# Side-chain replacements in a minibinder against a bacterial class II aldolase/adducin family protein

The target is a bacterial class II aldolase/adducin family protein.

Target sequence: MSKSSQLPDAGREVERRLQLGRSYPSPQPPVFGSVEEERAHRKHKLAAAFRIFGKLGYDEGVMGHISARDPGEPETFWINPFGVSFNLITADDLMRVDLEGNVVEGEGYPHPGGIPLHSVILSLRPDIVSAAHTHSLYGRTWTTNGRSLPPASAESAVFFEKHGVYDSHAHGEGDKLVDALSGNRALLMKNHGLLTVGQSVDEAAYLFVSLEKICQSQIAAESIGSTQTMEPEQARRISNWFQPYHGWLNFQPLYQTILKEQPDLLDAYPSARSVS

Starting binder sequence: MKKFDFGKKEDEVDWDFPDDMTDDEIYDKVIKLAIWAFRQGGLSERFLELIKSDNPKVRDLAILSKM

Co-folded model of the target and the binder:
Amino acid sequence: MSKSSQLPDAGREVERRLQLGRSYPSPQPPVFGSVEEERAHRKHKLAAAFRIFGKLGYDEGVMGHISARDPGEPETFWINPFGVSFNLITADDLMRVDLEGNVVEGEGYPHPGGIPLHSVILSLRPDIVSAAHTHSLYGRTWTTNGRSLPPASAESAVFFEKHGVYDSHAHGEGDKLVDALSGNRALLMKNHGLLTVGQSVDEAAYLFVSLEKICQSQIAAESIGSTQTMEPEQARRISNWFQPYHGWLNFQPLYQTILKEQPDLLDAYPSARSVS
Amino acid sequence: MKKFDFGKKEDEVDWDFPDDMTDDEIYDKVIKLAIWAFRQGGLSERFLELIKSDNPKVRDLAILSKM
């Protein structure tokens, strides 16, 4: 007597449930049909990043800048105009500059603090699409001590062996920007602020938000006593696991939230309803 | 405007700001000098002297270019 009809079906259902419970499609970056669509989207994400930074209070007066390489003319980049509040920037306010500092597109003056820094970064690292720099409170505070950040948590471990300290005031034997950026996601600019870089605006902006929070947590931890750090190999596994996709992914909740809160971002990019 | 040569050494770079420069010319020259300095790996001592310039527009832009 055979039980084959019930036993095979039940066994296959249990096995199927276990696999389906562990299989999950991940969100993916959008794919564009043209350079023009990609450009409009990148400018939109850049404007959203400025709004997120303004909401989080990372701007200091007129200081702070975020750049994005143009997808069609990769020796040019988009940047904020000087003197416009992060809380008010739209995609239409952005200006395009070449790597020699010449304005290619837009009216007015691009941020004069941004052009030199971002032009050199984007020249030195052709793989970088975006860089973010502000004088945000905890990053500014941490960079006064001249130390790198220890791998105190999974979040800080993302930067383990992938960030450096940059001292632009070291005359004659100072750090070169090229050496400081080599293989790194971030720089701690001594006595100045934070710099993050990414293969997307999303990655650069997320890494900045994360790094600022890491500076805050480390200052607090060191204020109450000693901290225990992760073993270097454990921290290195996290640092090596983190990829540009993870930076993009981690930005999406910030982006979804800022679109809901500040829907005027869609005025210059109505297509955002169908693109992340 | 004359094309800036970013390959020049510090003593070959033109650091002068004649009195008849327009605001746009001053902006462009300070920005190009700042790019040159960053390509050298950071602040140059000669670029830092712009922060003490007698021309207030040069001073302001030299300071801002580091921010």

All structures here are model-generated, and their effects on binding are predicted by scoring the interfaces rather than measured.

## Tyrosine 27 to phenylalanine, phenylalanine 38 to glutamine, leucine 48 to tyrosine, lysine 66 to phenylalanine

In the binder's first helix, Tyr27 lies against target Tyr109 and Ile115 and hydrogen-bonds to the Pro110 backbone, while Phe38 covers target Pro116, Leu117 and Val120. Binder Leu48 and Lys66 are peripheral.

The variant is predicted to bind about as tightly as the starting sequence, which remains the parent. Phe27 loses the hydrogen bond but adds packing with target Pro110 and Pro112, and Gln38 meets target Val120 and Leu177 and hydrogen-bonds to Tyr166. Gains and losses may cancel.

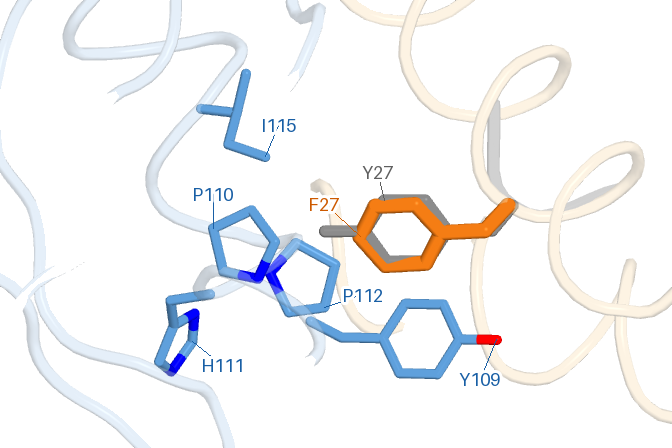
Tyrosine 27 to phenylalanine near target Tyr109, Pro110, Pro112 and Ile115, with the old side chain gray, the new one orange and target residues blue. The close-ups each come from a single predicted structure, whose polar contacts are dashed; some don't hold up in repeat predictions, and the text doesn't count them.

## Arginine 39 to glutamate, leucine 43 to methionine

Binder Arg39 hydrogen-bonds to the backbone of target Leu99, and Leu43, in the following loop, rests against target Ser168 and His169.

Together the replacements are predicted to impair binding and are dropped. Glu39 shifts to target Val120, Leu124 and Lys176, while Met43 forms backbone hydrogen bonds with target Ala170 and Gly172. Placing a carboxylate beside nonpolar side chains may be the cost.

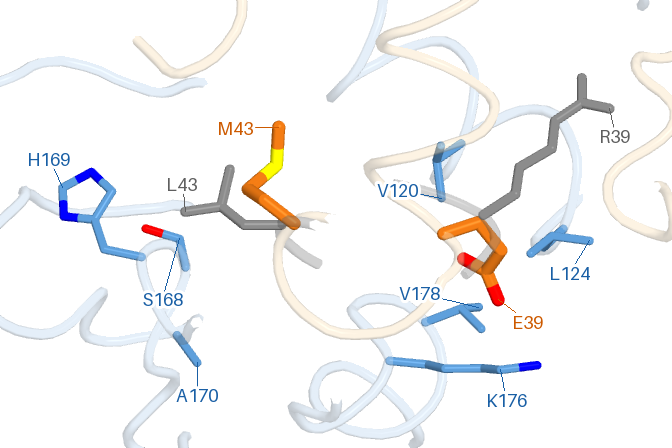
Arginine 39 to glutamate and leucine 43 to methionine near target Val120, Leu124, His169 and Lys176.

## Leucine 43 to serine, methionine 67 to phenylalanine

Binder Leu43 contacts target Ser168 and His169. The C-terminal Met67 sits against target Met63 and His135, its backbone hydrogen-bonded to target His65 and His135.

The score is essentially unchanged, and the parent stays. Ser43 only grazes target Gly172, whereas Phe67 adds target His192 and bonds to His133 in place of His135. The larger ring may offset the lost loop packing.

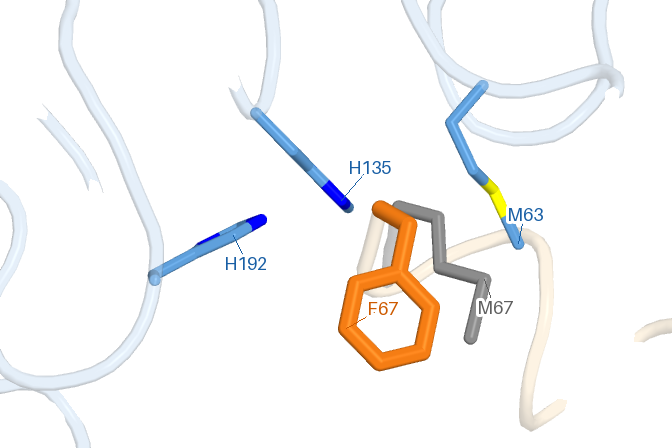
Methionine 67 to phenylalanine beside target Met63, His135 and His192.

## Isoleucine 35 to methionine, leucine 48 to isoleucine

Binder Ile35, in the first helix, contacts target Glu100 and Pro116; Leu48, in the second, brushes target His171.

Predicted binding holds steady, so neither replacement is kept. Met35 also reaches target Gly101 and Ile48 settles against His171, but binder Arg39 loses its hydrogen bond. Both positions seem to tolerate another aliphatic side chain.

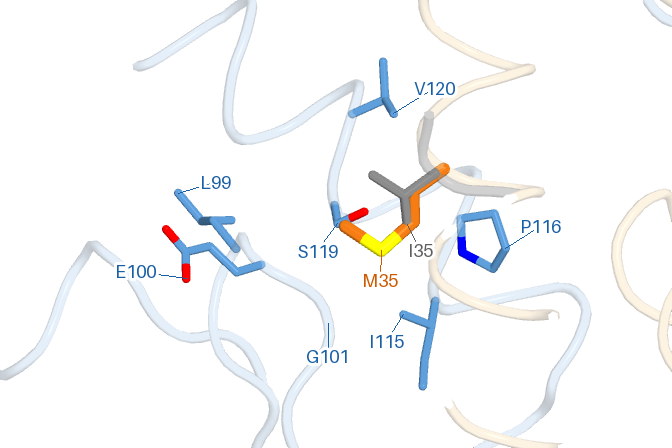
Isoleucine 35 to methionine near target Glu100, Gly101 and Pro116.

## Phenylalanine 38 to isoleucine, glutamate 45 to glutamine, leucine 61 to methionine, lysine 66 to glutamine

Binder Phe38 covers target Pro116, Leu117 and Val120, and Leu61, in the third helix, meets target Pro112. Binder Glu45 and Lys66 make only glancing contact.

This variant is expected to be a comparable binder and is not adopted. Ile38 trades target Leu117 for Leu177, and Met61 adds target Tyr109. The nonpolar patch apparently does not require a ring at binder position 38.

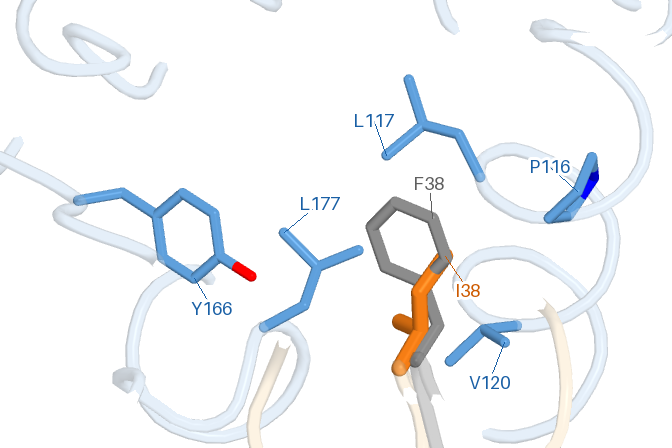
Phenylalanine 38 to isoleucine near target Pro116, Leu117, Val120 and Leu177.

## Leucine 43 to methionine, methionine 67 to glutamine

Binder Leu43 rests on target Ser168 and His169, and Met67 lies between target Met63 and His135.

The variant is predicted to bind more tightly and becomes the parent sequence. Met43 makes only light contact, while Gln67 keeps the old terminal interactions and adds a backbone hydrogen bond to target His133. A polar residue plausibly suits this histidine cluster, although neither replacement is tested alone.

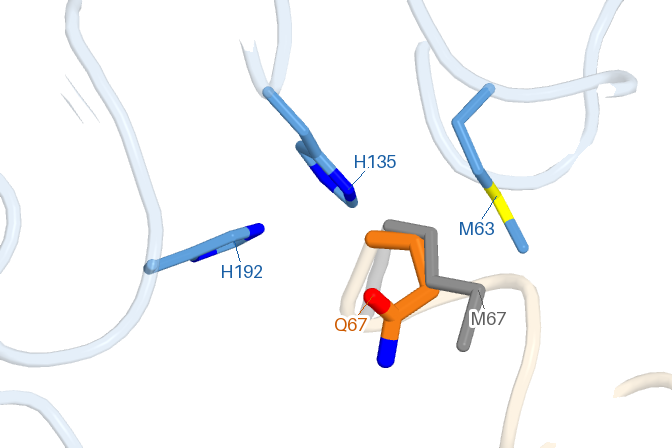
Methionine 67 to glutamine beside target Met63, His135 and His192.

## Phenylalanine 38 to arginine, arginine 46 to asparagine

Binder Phe38 still covers target Pro116, Leu117 and Val120. Arg46, in the binder's second helix, has no lasting contact.

The pair is predicted to improve binding, and both replacements carry forward. Arg38 lies along target Leu117, Val120 and Leu177, and binder Arg39 leaves target Leu99 for Val120. Arginine's long stem may preserve packing while its charge stays solvated, but an indirect effect of Asn46, which also makes no contact, remains possible.

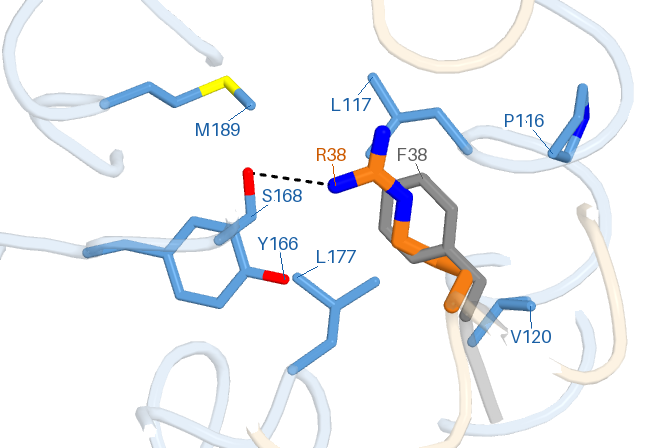
Phenylalanine 38 to arginine near target Pro116, Leu117, Val120 and Leu177.

## Lysine 8 to leucine, methionine 43 to lysine, leucine 48 to glutamine, glutamine 67 to methionine

In the parent, binder Met43 has a backbone hydrogen bond with target Ala170, and the Gln67 backbone bonds to target His65, His133, His135 and His192. Binder Lys8 and Leu48 lack persistent contacts.

By the score the variant is inferior, and it is discarded. Lys43 loses the bond to target Ala170 and Met67 the bond to target His192, which may loosen both the loop and the terminus.

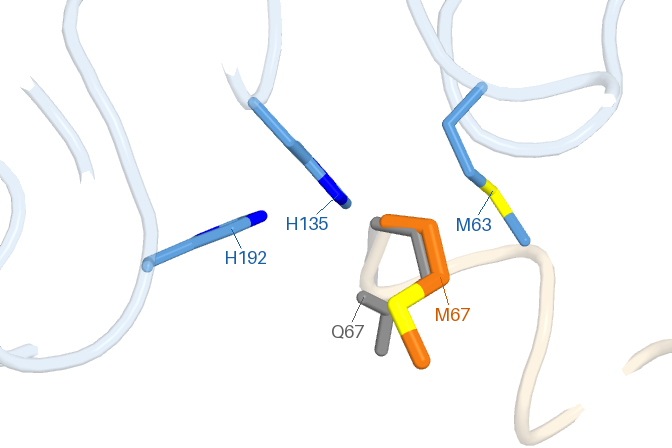
Glutamine 67 to methionine beside target Met63, His135 and His192.

## Isoleucine 31 to leucine, alanine 34 to glutamate

In the binder's first helix, Ile31 contacts target Pro112 and Ile115, and Ala34 faces target Pro116.

A weaker binder is expected, so the parent is retained. Leu31 keeps its partners and adds target Pro116, which Glu34 also touches. A charged side chain crowded against this proline is a likely liability, though the leucine may contribute.

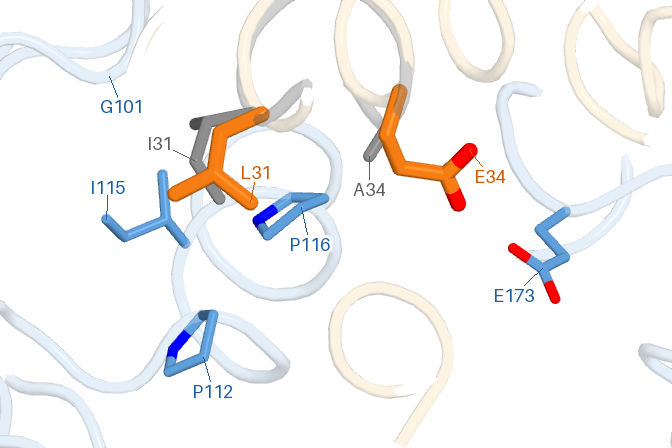
Isoleucine 31 to leucine and alanine 34 to glutamate near target Pro112, Ile115 and Pro116.

## Glycine 42 to alanine, serine 65 to glycine

Binder Gly42 skims the target loop between Ser168 and Asp175. Ser65, in the binder's third helix, lightly touches target Pro112, Gly113 and Pro116.

The variant is predicted to bind more weakly and is set aside. Ala42 loses touch with the target, binder Arg38 leaves target Leu117 and Leu177, and Gly65 keeps the same light contacts. Removing a glycine may constrain the loop, while adding one may destabilize the helix.

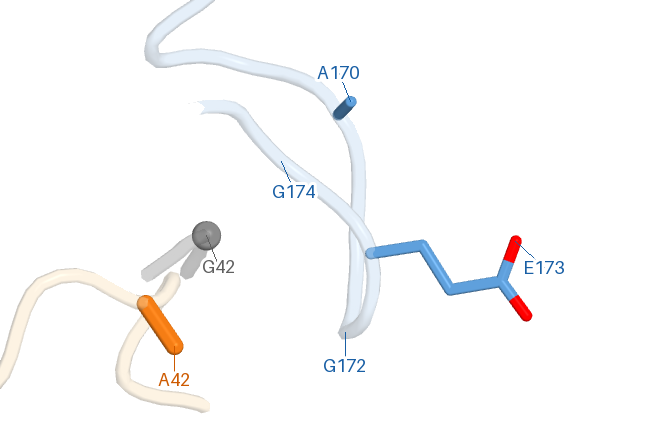
Glycine 42 to alanine beside target Ala170, Gly172, Glu173 and Gly174.

## Phenylalanine 6 to histidine, arginine 39 to lysine, leucine 61 to valine, leucine 64 to valine

Binder Phe6 contacts target Glu100, and Arg39 target Val120. In the binder's third helix, Leu61 grazes target Pro112, while Leu64 fits against target Met63, Phe82 and Pro112.

These replacements are predicted to impair binding, and none is kept. His6 and Val61 disengage, Lys39 only brushes target Val120, and Val64 no longer reaches target Met63. Shorter side chains probably leave the interface less well filled.

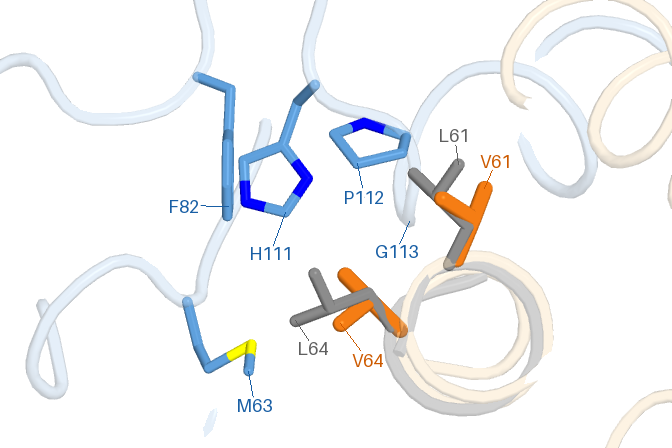
Leucine 61 to valine and leucine 64 to valine near target Met63, Phe82 and Pro112.

## Arginine 39 to lysine, serine 44 to lysine, glutamate 45 to lysine, lysine 66 to isoleucine

Binder Arg39 rests on target Val120, and Lys66 skims target Ser168, His169 and His192. Binder Ser44 and Glu45 have no stable partners.

This variant is superior by the score and becomes the parent sequence. Lys44 forms a salt bridge with target Glu173 and a hydrogen bond to the Gly172 backbone. Ile66 lies against target His169 and bonds to it through its backbone. Lys39 keeps target Val120, and Lys45 stays free. A firmer grip on this acidic target loop is the likely reason, though no replacement is isolated.

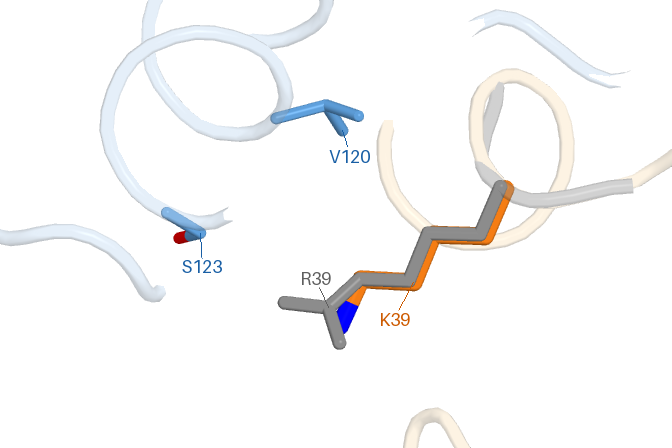
Arginine 39 to lysine beside target Val120 and Ser123.

## Tyrosine 27 to isoleucine, methionine 43 to leucine

Binder Tyr27 contacts target Tyr109 and Pro110, hydrogen-bonding to the latter's backbone. Binder Met43 lies against target His169, with backbone bonds to Ala170 and Gly172.

No clear change in binding is predicted, and the parent stands. Ile27 retains only target Tyr109, while Leu43 reproduces the methionine's contacts. As in the first variant, the tyrosine's hydrogen bond appears dispensable.

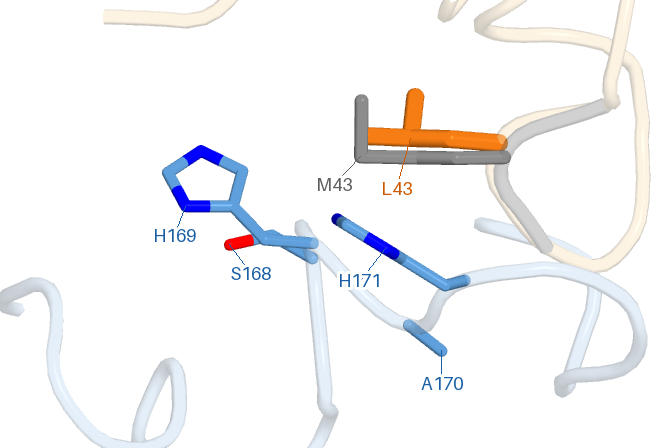
Methionine 43 to leucine near target Ser168, His169, Ala170 and His171.

## Phenylalanine 6 to tryptophan, isoleucine 31 to serine, lysine 32 to tyrosine, serine 65 to isoleucine

Binder Phe6 meets target Glu100, Ile31 covers target Pro112 and Ile115, and Lys32 hydrogen-bonds to target Asn102. Binder Ser65 sits lightly by target Pro112 and Pro116.

The variant is expected to be a much weaker binder and is rejected. Trp6 and Tyr32 keep their partners, and Ile65 presses against the target prolines, but Ser31 hardly reaches target Ile115. Losing this central nonpolar contact is the likeliest cause, although binder Ile66 and Gln67 also lose interactions.

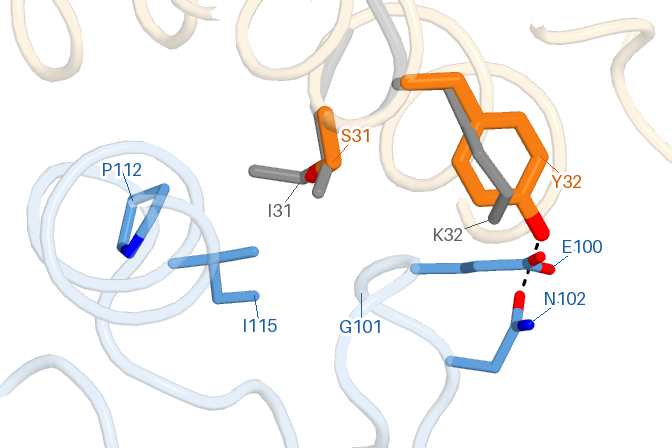
Isoleucine 31 to serine and lysine 32 to tyrosine near target Asn102, Pro112 and Ile115.

## Arginine 38 to glycine, lysine 39 to serine

Binder Arg38 spans target Pro116, Leu117 and Val120, and Lys39 also touches target Val120.

Weaker binding is predicted, leaving the parent in place. Ser39 keeps its contact, but Gly38 leaves the patch largely uncovered, and binder Lys44 loses its bond to target Gly172. Glycine probably costs both packing and helix stability.

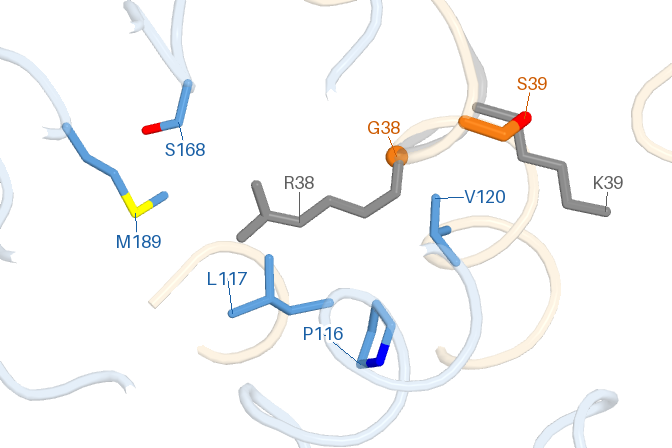
Arginine 38 to glycine and lysine 39 to serine near target Pro116, Leu117 and Val120.

## Phenylalanine 6 to isoleucine, glutamine 40 to methionine, leucine 48 to methionine, leucine 64 to isoleucine

Binder Phe6 contacts target Glu100, Gln40 grazes target Asp175 and Lys176, and Leu48 meets target His171. Binder Leu64 fits against target Met63, Phe82 and Pro112.

The score marks this variant as far inferior, and it is dropped. Met48 keeps its partner, but Ile6 disengages, Ile64 loses target Met63, and binder Gly41 loses its backbone bond with target Gly174. Like valine, the β-branched isoleucine may fit the helix poorly at position 64, though the contacts do not fully explain so large a decline.

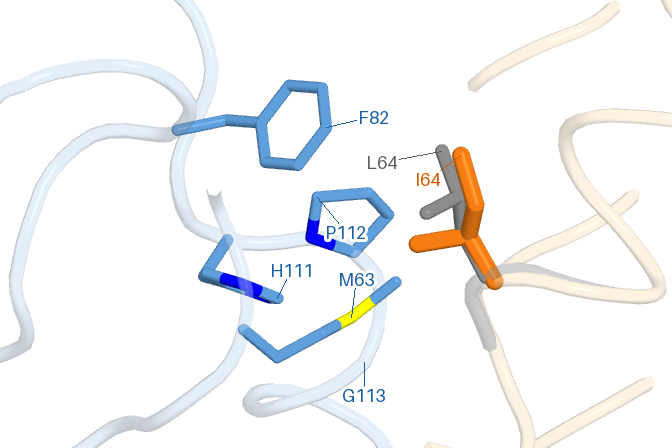
Leucine 64 to isoleucine near target Met63, Phe82 and Pro112.

## Lysine 3 to asparagine, arginine 38 to tyrosine, glycine 41 to glutamine, leucine 61 to tryptophan

Binder Lys3 forms a salt bridge with target Glu100, and Gly41 a backbone hydrogen bond with target Gly174. Binder Arg38 spans target Pro116, Leu117 and Val120, while Leu61 meets target Pro112.

The variant is predicted to bind more weakly and is not retained. Tyr38 keeps the same partners and Trp61 adds target Phe82 and Tyr109, but Asn3 loses the salt bridge. Gln41 turns to target Lys176, and binder Met43 and Lys44 lose their hydrogen bonds to the target loop. These polar losses probably outweigh the added packing.

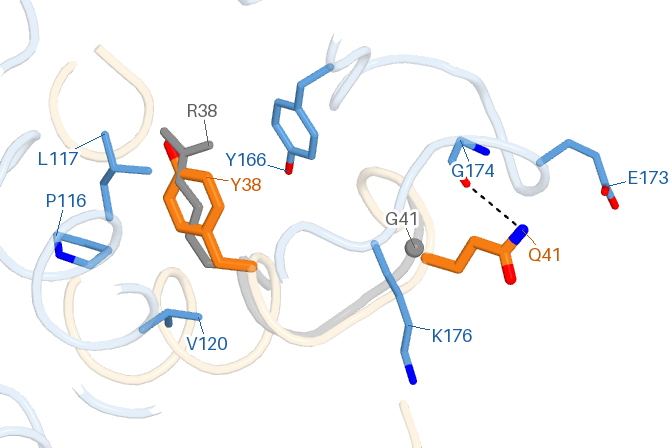
Arginine 38 to tyrosine and glycine 41 to glutamine near target Pro116, Val120, Gly174 and Lys176.

## The best design and what the predictions favor

The best design carries Arg38, Lys39, Met43, Lys44, Lys45, Asn46, Ile66 and Gln67. It is predicted to bind far more tightly than the starting sequence, with a confidently modelled interface.

Final binder sequence: MKKFDFGKKEDEVDWDFPDDMTDDEIYDKVIKLAIWARKQGGMKKNFLELIKSDNPKVRDLAILSIQ

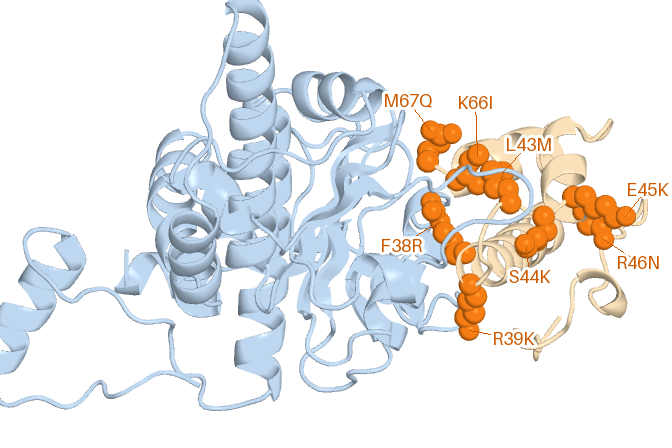
The final complex, with the target pale blue, the binder pale orange and side chains that differ from the start as orange spheres.

Because every variant combines replacements, preferences at single positions are inferences. Over the target's nonpolar stretch from Pro112 to Val120, the predictions favor aliphatic side chains at binder positions 31 and 35, a small alanine at 34, and a substantial side chain, here arginine, at 38. Binder Leu64 suits the surface around target Phe82, while position 27 accepts several nonpolar residues.

Along the target loop from His169 to Gly174, they favor binder glycines at 41 and 42, methionine or leucine at 43, lysine at 44 facing target Glu173, and isoleucine at 66 against target His169. A terminal binder Gln67 suits the target's histidine cluster, and binder Lys3 and Phe6 flank target Glu100.

The predictions argue against serine at binder position 31, glycine at 38, glutamate at 34 or 39, β-branched residues at 64, and replacing Phe6 or the loop glycines.